Student: The target is the DUF559 domain-containing protein from Lacibacter luteus: MFEGANPIVFELAKELRRNMTVAEQKLWSHLKQGIGGFKFRRQHPLKNYIADFYCHKLKFVIEADGGIHNKPEVKEYDAIREQNLNEWGYEVVRFTNEQIFKDEEKVIRRIADIIDELKNKR

The starting nanobody, numbered sequentially, is: QVQLVESGGGLVQAGDSLRLSCAASGRTSDIEQMAWFRQAPGKEREFVAAIRWSYGTTYYADSVRGRFTISKDNAKNTVNLRMNSLKSEDTAIYYCAADEFGTGLFWRLKSDLYYWGQGTQVTVSS

A model of the two together, with the target as the first chain:
């Protein structure tokens, strides 16, 4: 499901899937089998962006963030990216690497809660 | 631990404006998003507005878009909700919520991962 992505973004996504960070690998170990019956794709092209994890059925994007987002130009890019994804109808949640390693149960529960809300049952 | 205290509620007439404030204390450095929810008698709690702490991005429920404005004051760890053109339908207890995670969703989640205030009553008379 490559929502308006061009071929170059598709090829980049293939490379990123080969080189996931340790935090991304940890999240993927939970998402690979699906949660609540919803399947995720990793490093999935969405227009001119690449989503770390994406569930097409729910238009739900999960991002694992490193610690570099304190720099002003990175914060501005991340804000614009999130705004664009939201305007296109995607729900985006971000988890820091620390949260993924230290608070894994909270992260997975939050993902499950969001999935329950998005399917309009709750 | 994060504690949230709402203030600014009251009784107003339709068409009036009101400003709610929510002060956060404790481990506020972990907060990534703050939000307002409301609950009218006999109804489920519903999302009103949210703001991402690091980015300043705001989100609004359709029912309040254009009338309500959420803003933050980093120096005071405070989020405000300016409510203009109030209607009787806006009558509710307004709750402040804080979250370590950010999402653009309308939060109706009954999750123990959120921190909640005690609520402040807003009553709009015709």

Tutor: All structures and effects here come from a prediction model, not from measurement.

Student: In the binder's CDR2, Arg52 salt-bridges target Glu82, and Tyr55 rests on target Asp78 and Ala79. In CDR3, Phe101 packs against target Phe95, Gln99, Lys106 and Arg110. What happens to binding with Arg52Thr, Tyr55Gly and Phe101Tyr?

Tutor: It likely goes down, so the start remains the current lead. No reliable pose emerges to show which replacement is responsible.

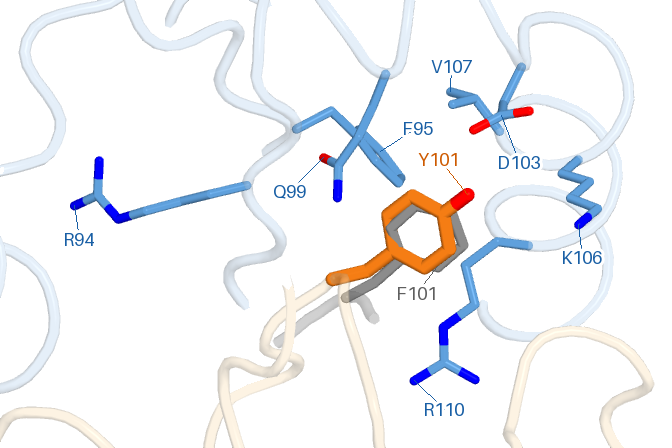
Phe101Tyr, old side chain gray and new orange, with target Phe95, Gln99, Lys106 and Arg110 in blue. Each close-up shows one of several predicted models, with close polar atoms joined by dashes; some don't hold up in repeat predictions, and the text doesn't count them.

Student: Binder Glu32, in CDR1, has no steady partner, Gly102 grazes target strand residues 92–94, and Leu105 lies against target Glu91 and Leu118. With Glu32Met, Gly102His and Leu105Ser, should we expect improvement?

Tutor: Yes, improvement is expected, and this becomes the current lead. His102 hydrogen-bonds to target Glu82 and pairs backbones with target Arg94. Ser105 hydrogen-bonds to target Glu91, while Met32 only brushes the target. Polar partners probably suit these acids, though the credit can't be divided.

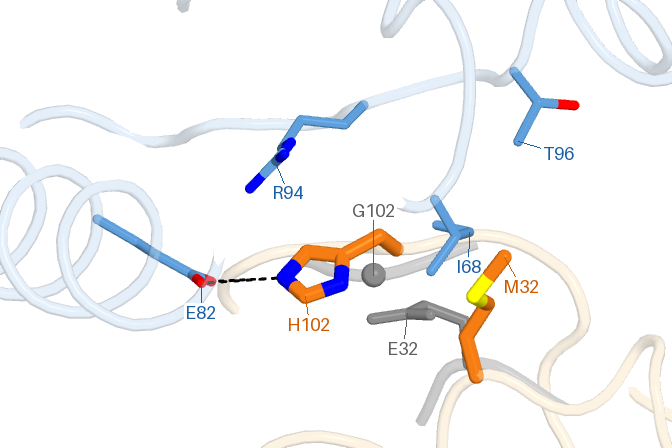
Gly102His and Glu32Met, with target Ile68, Glu82, Arg94 and Thr96.

Student: Binder Glu100 salt-bridges target Lys106, Lys110 skims target Glu117, and Leu113 leans on target Arg110. Say whether Glu100Gln, Lys110Pro and Leu113Met raise binding.

Tutor: They don't; predicted binding falls sharply, with no dependable pose. Glutamine lacks the bridging charge, and proline may distort CDR3.

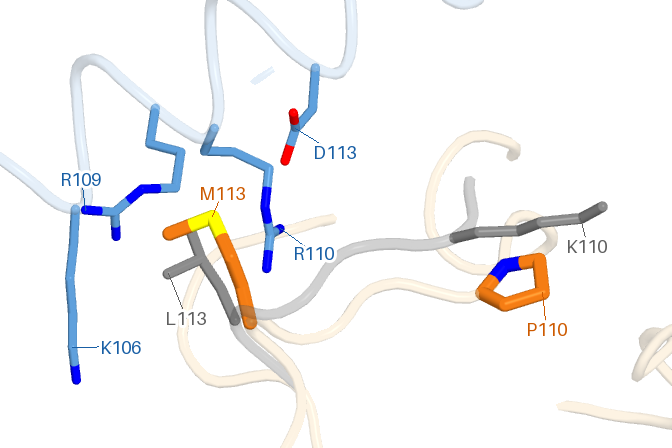
Leu113Met and Lys110Pro on the earlier pose, with target Lys106, Arg110 and Asp113.

Student: Binder Arg52 bridges to target Glu82, Tyr55 covers target Ala79, and Ser105 bonds to target Glu91. Could you tell me whether Arg52Lys, Tyr55Pro and Ser105Gly improve affinity?

Tutor: No, predicted affinity drops. Lysine and proline keep those contacts, but glycine holds Glu91 only through a backbone bond, and binder Arg108 loses its salt bridge there. That looser grip may outweigh new packing by binder Phe106.

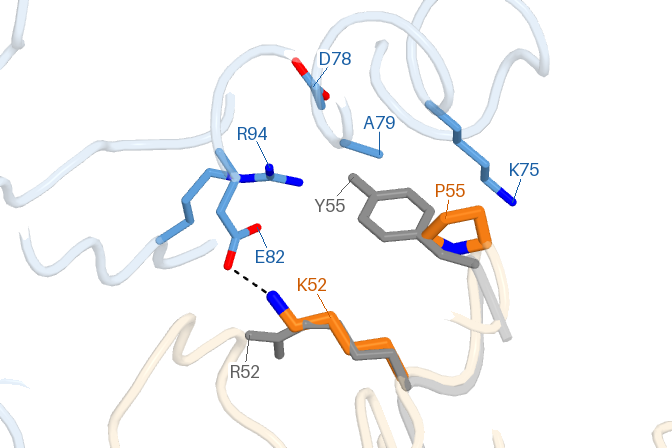
Tyr55Pro and Arg52Lys, with target Asp78, Ala79 and Glu82.

Student: Binder Tyr55 sits on target Ala79, Ser111 brushes target Arg110 and Asp113, and Leu113 meets that arginine. How does binding respond to Tyr55Gly, Ser111Ala and Leu113Ile?

Tutor: It likely goes down a long way. Gly55 only grazes target Lys75, the other two lack steady contacts, and binder Leu109 leaves target Ile114. Both loops seem to lose packing.

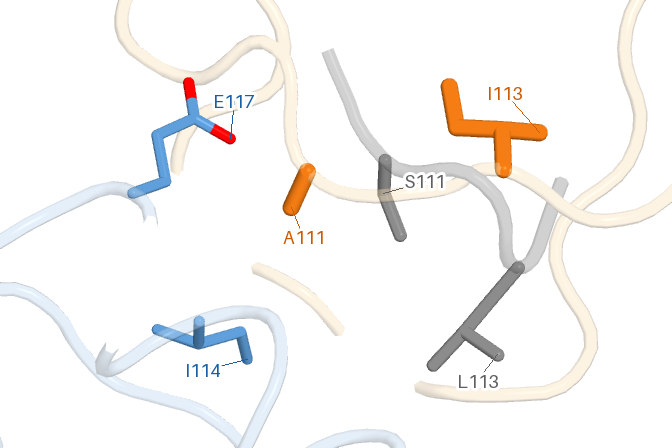
Leu113Ile and Ser111Ala, the old binder overlaid on the new pose, with target Ile114 and Glu117.

Student: Binder Met32 lightly touches target Ile68 and Thr96, Ser105 holds target Glu91, and Leu113 contacts target Arg110. Should Met32Phe, Ser105Pro and Leu113Ile help?

Tutor: No, expect a steep decline. Without a trustworthy pose the cause is uncertain, but proline can donate no hydrogen bond to Glu91.

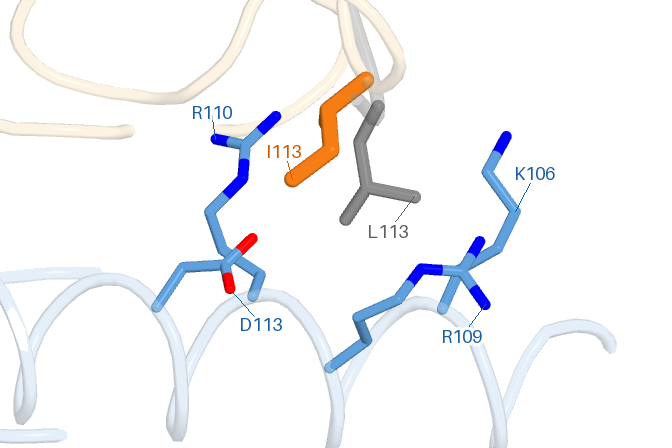
Leu113Ile, with target Lys106, Arg110 and Asp113.

Student: Binder Ser54 has no steady contact, while Tyr55 and Leu113 still rest on target Ala79 and Arg110. Do Ser54Asn, Tyr55Gln and Leu113Lys raise binding?

Tutor: They do in the prediction, making this the current lead. Lys113 salt-bridges target Asp113 and forms a backbone hydrogen bond with target Arg110. Asn54 barely reaches the target and Gln55 has no steady partner, so the new charge pair is a plausible, unproven cause.

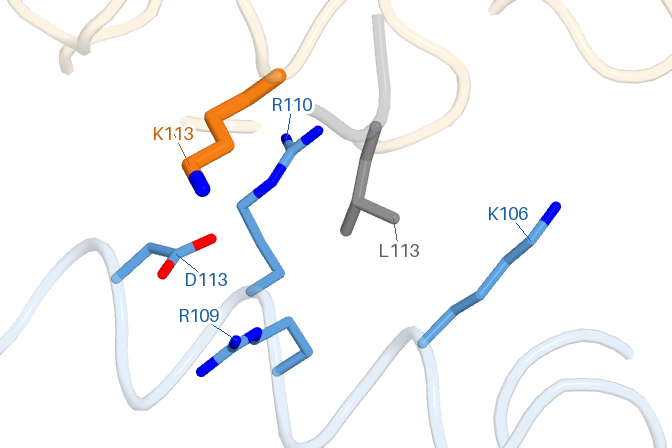
Leu113Lys, with target Arg110 and Asp113.

Student: Binder Phe101 nestles among target Phe95, Gln99, Lys106, Val107 and Arg110. His102 bonds to target Glu82 and Arg94, and Lys113 to target Asp113. Would Phe101Tyr, His102Phe and Lys113Tyr improve affinity?

Tutor: No, predicted affinity drops heavily, and the pose shifts. Tyr101 keeps only target Lys106, Phe102 loses the hydrogen bonds, and Tyr113 has no steady contact. The pocket around position 101 may not accommodate a hydroxyl, but three anchors change together.

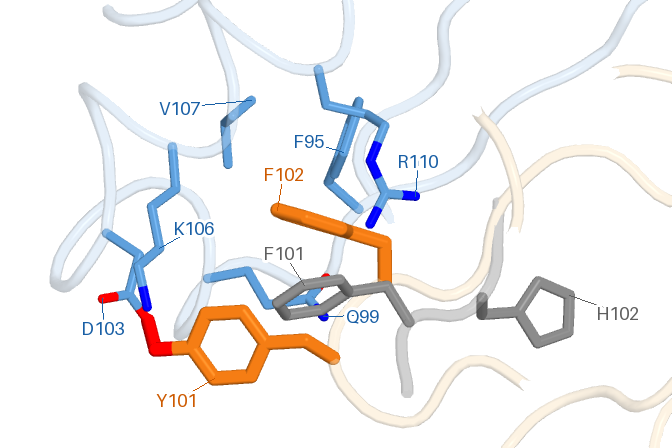
Phe101Tyr and His102Phe, the old binder overlaid on the new pose, with target Phe95, Gln99 and Lys106.

Student: Binder Arg52 pairs with target Glu82, Asn54 skims target Asn70 and Lys75, and Thr57 has no steady partner. What happens with Arg52Thr, Asn54Ser and Thr57Ile?

Tutor: Binding likely goes up substantially, and this becomes the current lead. Thr52 gives up the salt bridge, but Ser54 hydrogen-bonds to target Lys75 and Ile57 packs on target Ala79, Glu82 and Gln83. Binder Tyr59 now hydrogen-bonds to target Glu82 and Asn86. CDR2 apparently fits this helix better.

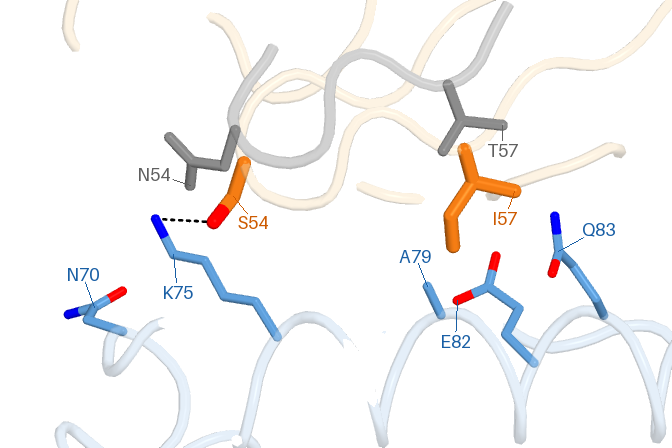
Thr57Ile and Asn54Ser, with target Lys75, Ala79, Glu82 and Gln83.

Student: Binder Gln55 grazes target Lys75, Ala79 and Arg94, Ile57 lies along that helix, and His102 links target Glu82 and Arg94. Should we expect gains from Gln55Asp, Ile57Leu and His102Glu?

Tutor: No, expect a large decline. Asp55 packs on target Lys75, but Leu57 keeps only target Ala79. Glu102 salt-bridges Arg94 yet sits near the negative Glu82, where repulsion probably offsets that gain.

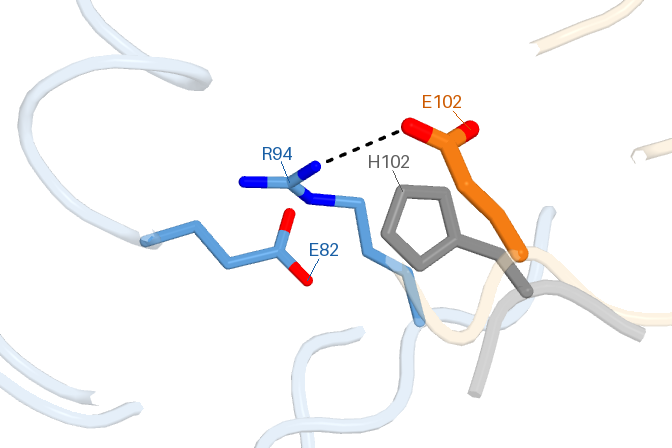
His102Glu, with target Glu82 and Arg94.

Student: Binder Ser105 bonds to target Glu91. Phe106 covers target Ile114, Glu117 and Leu118, and Leu109 covers target Arg110, Asp113 and Ile114. Say whether Ser105Tyr, Phe106Asp and Leu109Pro raise binding.

Tutor: They don't; modelled binding is far weaker, with no credible pose. Aspartate would bring charge to a greasy patch beside Glu117, and proline could bend the loop.

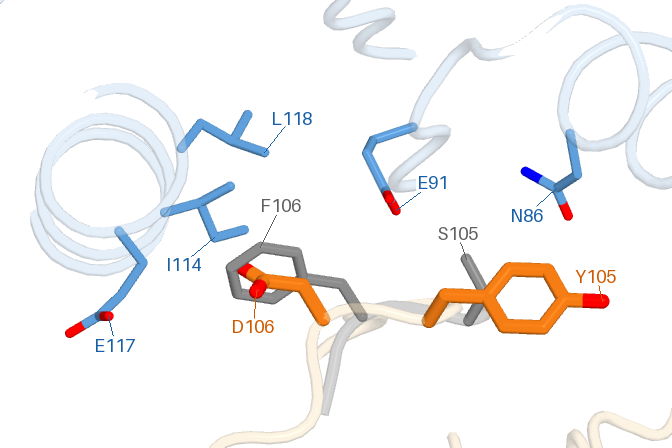
Ser105Tyr and Phe106Asp on the earlier pose, with target Glu91, Ile114, Glu117 and Leu118.

Student: Binder Gln55 has only glancing contacts, His102 bonds to target Glu82, and Phe106 lies on the target's last helix. Is affinity improved by Gln55Gly, His102Val and Phe106Met?

Tutor: No, predicted affinity drops markedly. Gly55 has no steady contact, and Val102 keeps the backbone pairing with target Arg94 but loses Glu82. Met106 trades target Glu117 and Leu118 for Phe60 and strand residues 91–93. Backbone pairing seemingly can't replace histidine's side-chain bond.

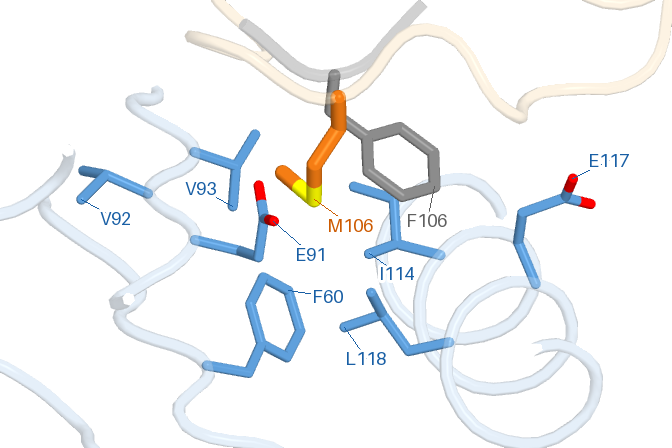
Phe106Met, with target Phe60, Val93, Ile114 and Leu118.

Student: Binder Ile57 packs around target Ala79, Phe101 fills the pocket by target Phe95, and Ser105 holds target Glu91. What do Ile57Leu, Phe101Gly and Ser105Ala do to binding?

Tutor: It likely plunges, and the pose is unresolved. Glycine would leave the pocket empty, and alanine has no hydroxyl for Glu91.

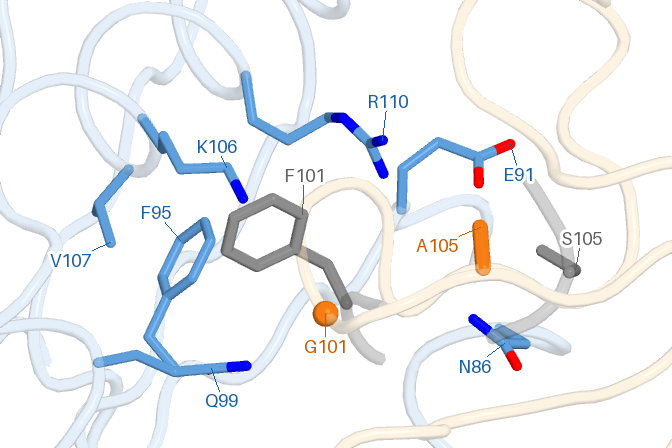
Phe101Gly and Ser105Ala on the earlier pose, with target Glu91, Phe95 and Val107.

Student: Binder Tyr59 bonds to target Glu82 and Asn86, His102 also to Glu82, and Gly104 brushes Glu82 and target Val92. Should Tyr59Arg, His102Gln and Gly104Glu improve the binder?

Tutor: No, expect a severe decline. Arg59 keeps Asn86 and Gln102 keeps target Arg94, but neither bonds to Glu82. Glu104 pairs backbones with Val92 while putting negative charge beside Glu82, a probable penalty.

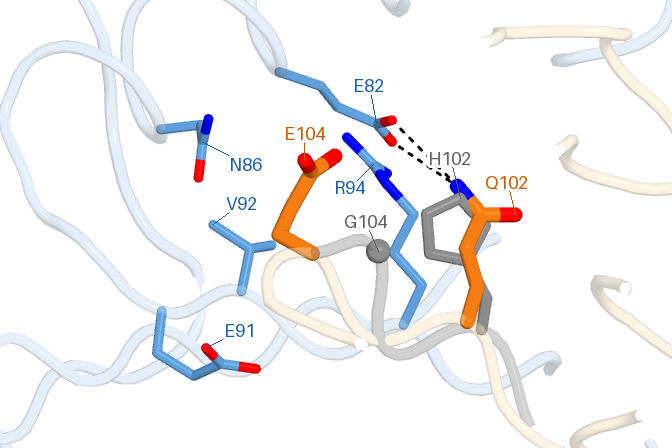
His102Gln and Gly104Glu, with target Glu82, Val92 and Arg94.

Student: Binder Tyr59 and His102 share target Glu82, while Glu100 engages target Gln99 and Lys106. Do Tyr59His, Glu100Phe and His102Pro raise binding?

Tutor: They don't; predicted binding is much lower, and no convincing pose appears. Phenylalanine cannot form the salt bridge, and proline may disrupt backbone pairing with target Arg94.

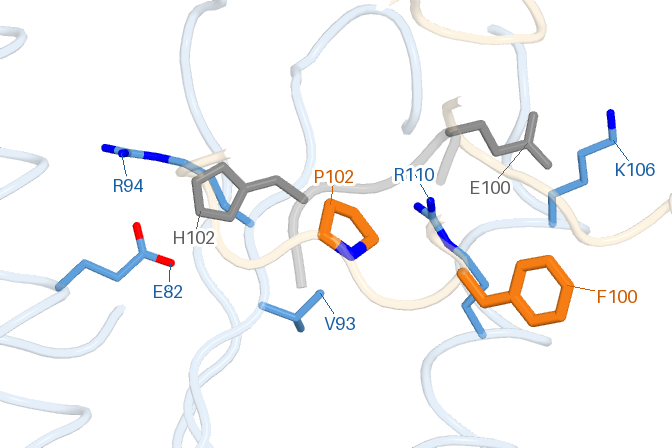
His102Pro and Glu100Phe on the earlier pose, with target Glu82, Arg94 and Lys106.

Student: Binder Ser105 and Arg108 both hold target Glu91, and Leu109 sits against target Arg110, Asp113 and Ile114. Can you tell me whether Ser105Thr, Arg108Lys and Leu109Phe improve affinity?

Tutor: No, predicted affinity drops greatly. Thr105 keeps its hydrogen bond, but Lys108 loses the salt bridge and Phe109 packs on target Glu117 instead. Perhaps lysine is too short and phenylalanine too bulky.

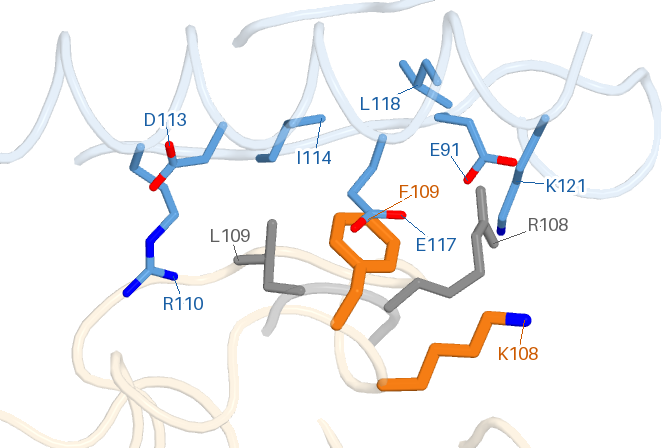
Arg108Lys and Leu109Phe, with target Glu91, Ile114 and Glu117.

Student: Which candidate is best overall?

Tutor: The current lead, predicted to bind far better than the start. It carries Glu32Met, Arg52Thr, Tyr55Gln, Thr57Ile, Gly102His, Leu105Ser and Leu113Lys, with position 54 back to serine: QVQLVESGGGLVQAGDSLRLSCAASGRTSDIMQMAWFRQAPGKEREFVAAITWSQGITYYADSVRGRFTISKDNAKNTVNLRMNSLKSEDTAIYYCAADEFHTGSFWRLKSDKYYWGQGTQVTVSS

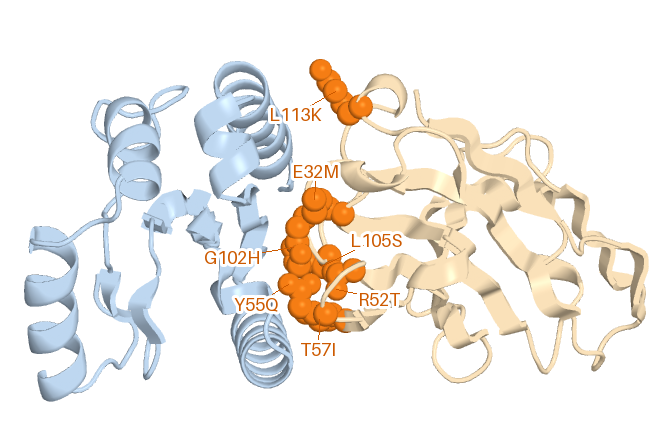
The final complex, target pale blue and binder pale orange, with changed side chains as orange spheres.

Student: What does this target want from a binder?

Tutor: The predictions favor hydrophobic side chains at four binder positions: Phe101 in the pocket by target Phe95, Phe106 and Leu109 around target Ile114, and Ile57 over target Ala79. They favor hydrogen-bond donors at Tyr59 and His102 for target Glu82, Ser105 for target Glu91, and Ser54 for target Lys75. Opposite charges complete the interface: binder Asp99, Glu100, Arg108 and Lys113 meet target Arg110, Lys106, Glu91 and Asp113, respectively.

They disfavor acids near target Glu82, prolines in CDR3, and even similar substitutes for the hydrophobic anchors. Replacements always come in groups here, so each single-position preference remains an inference.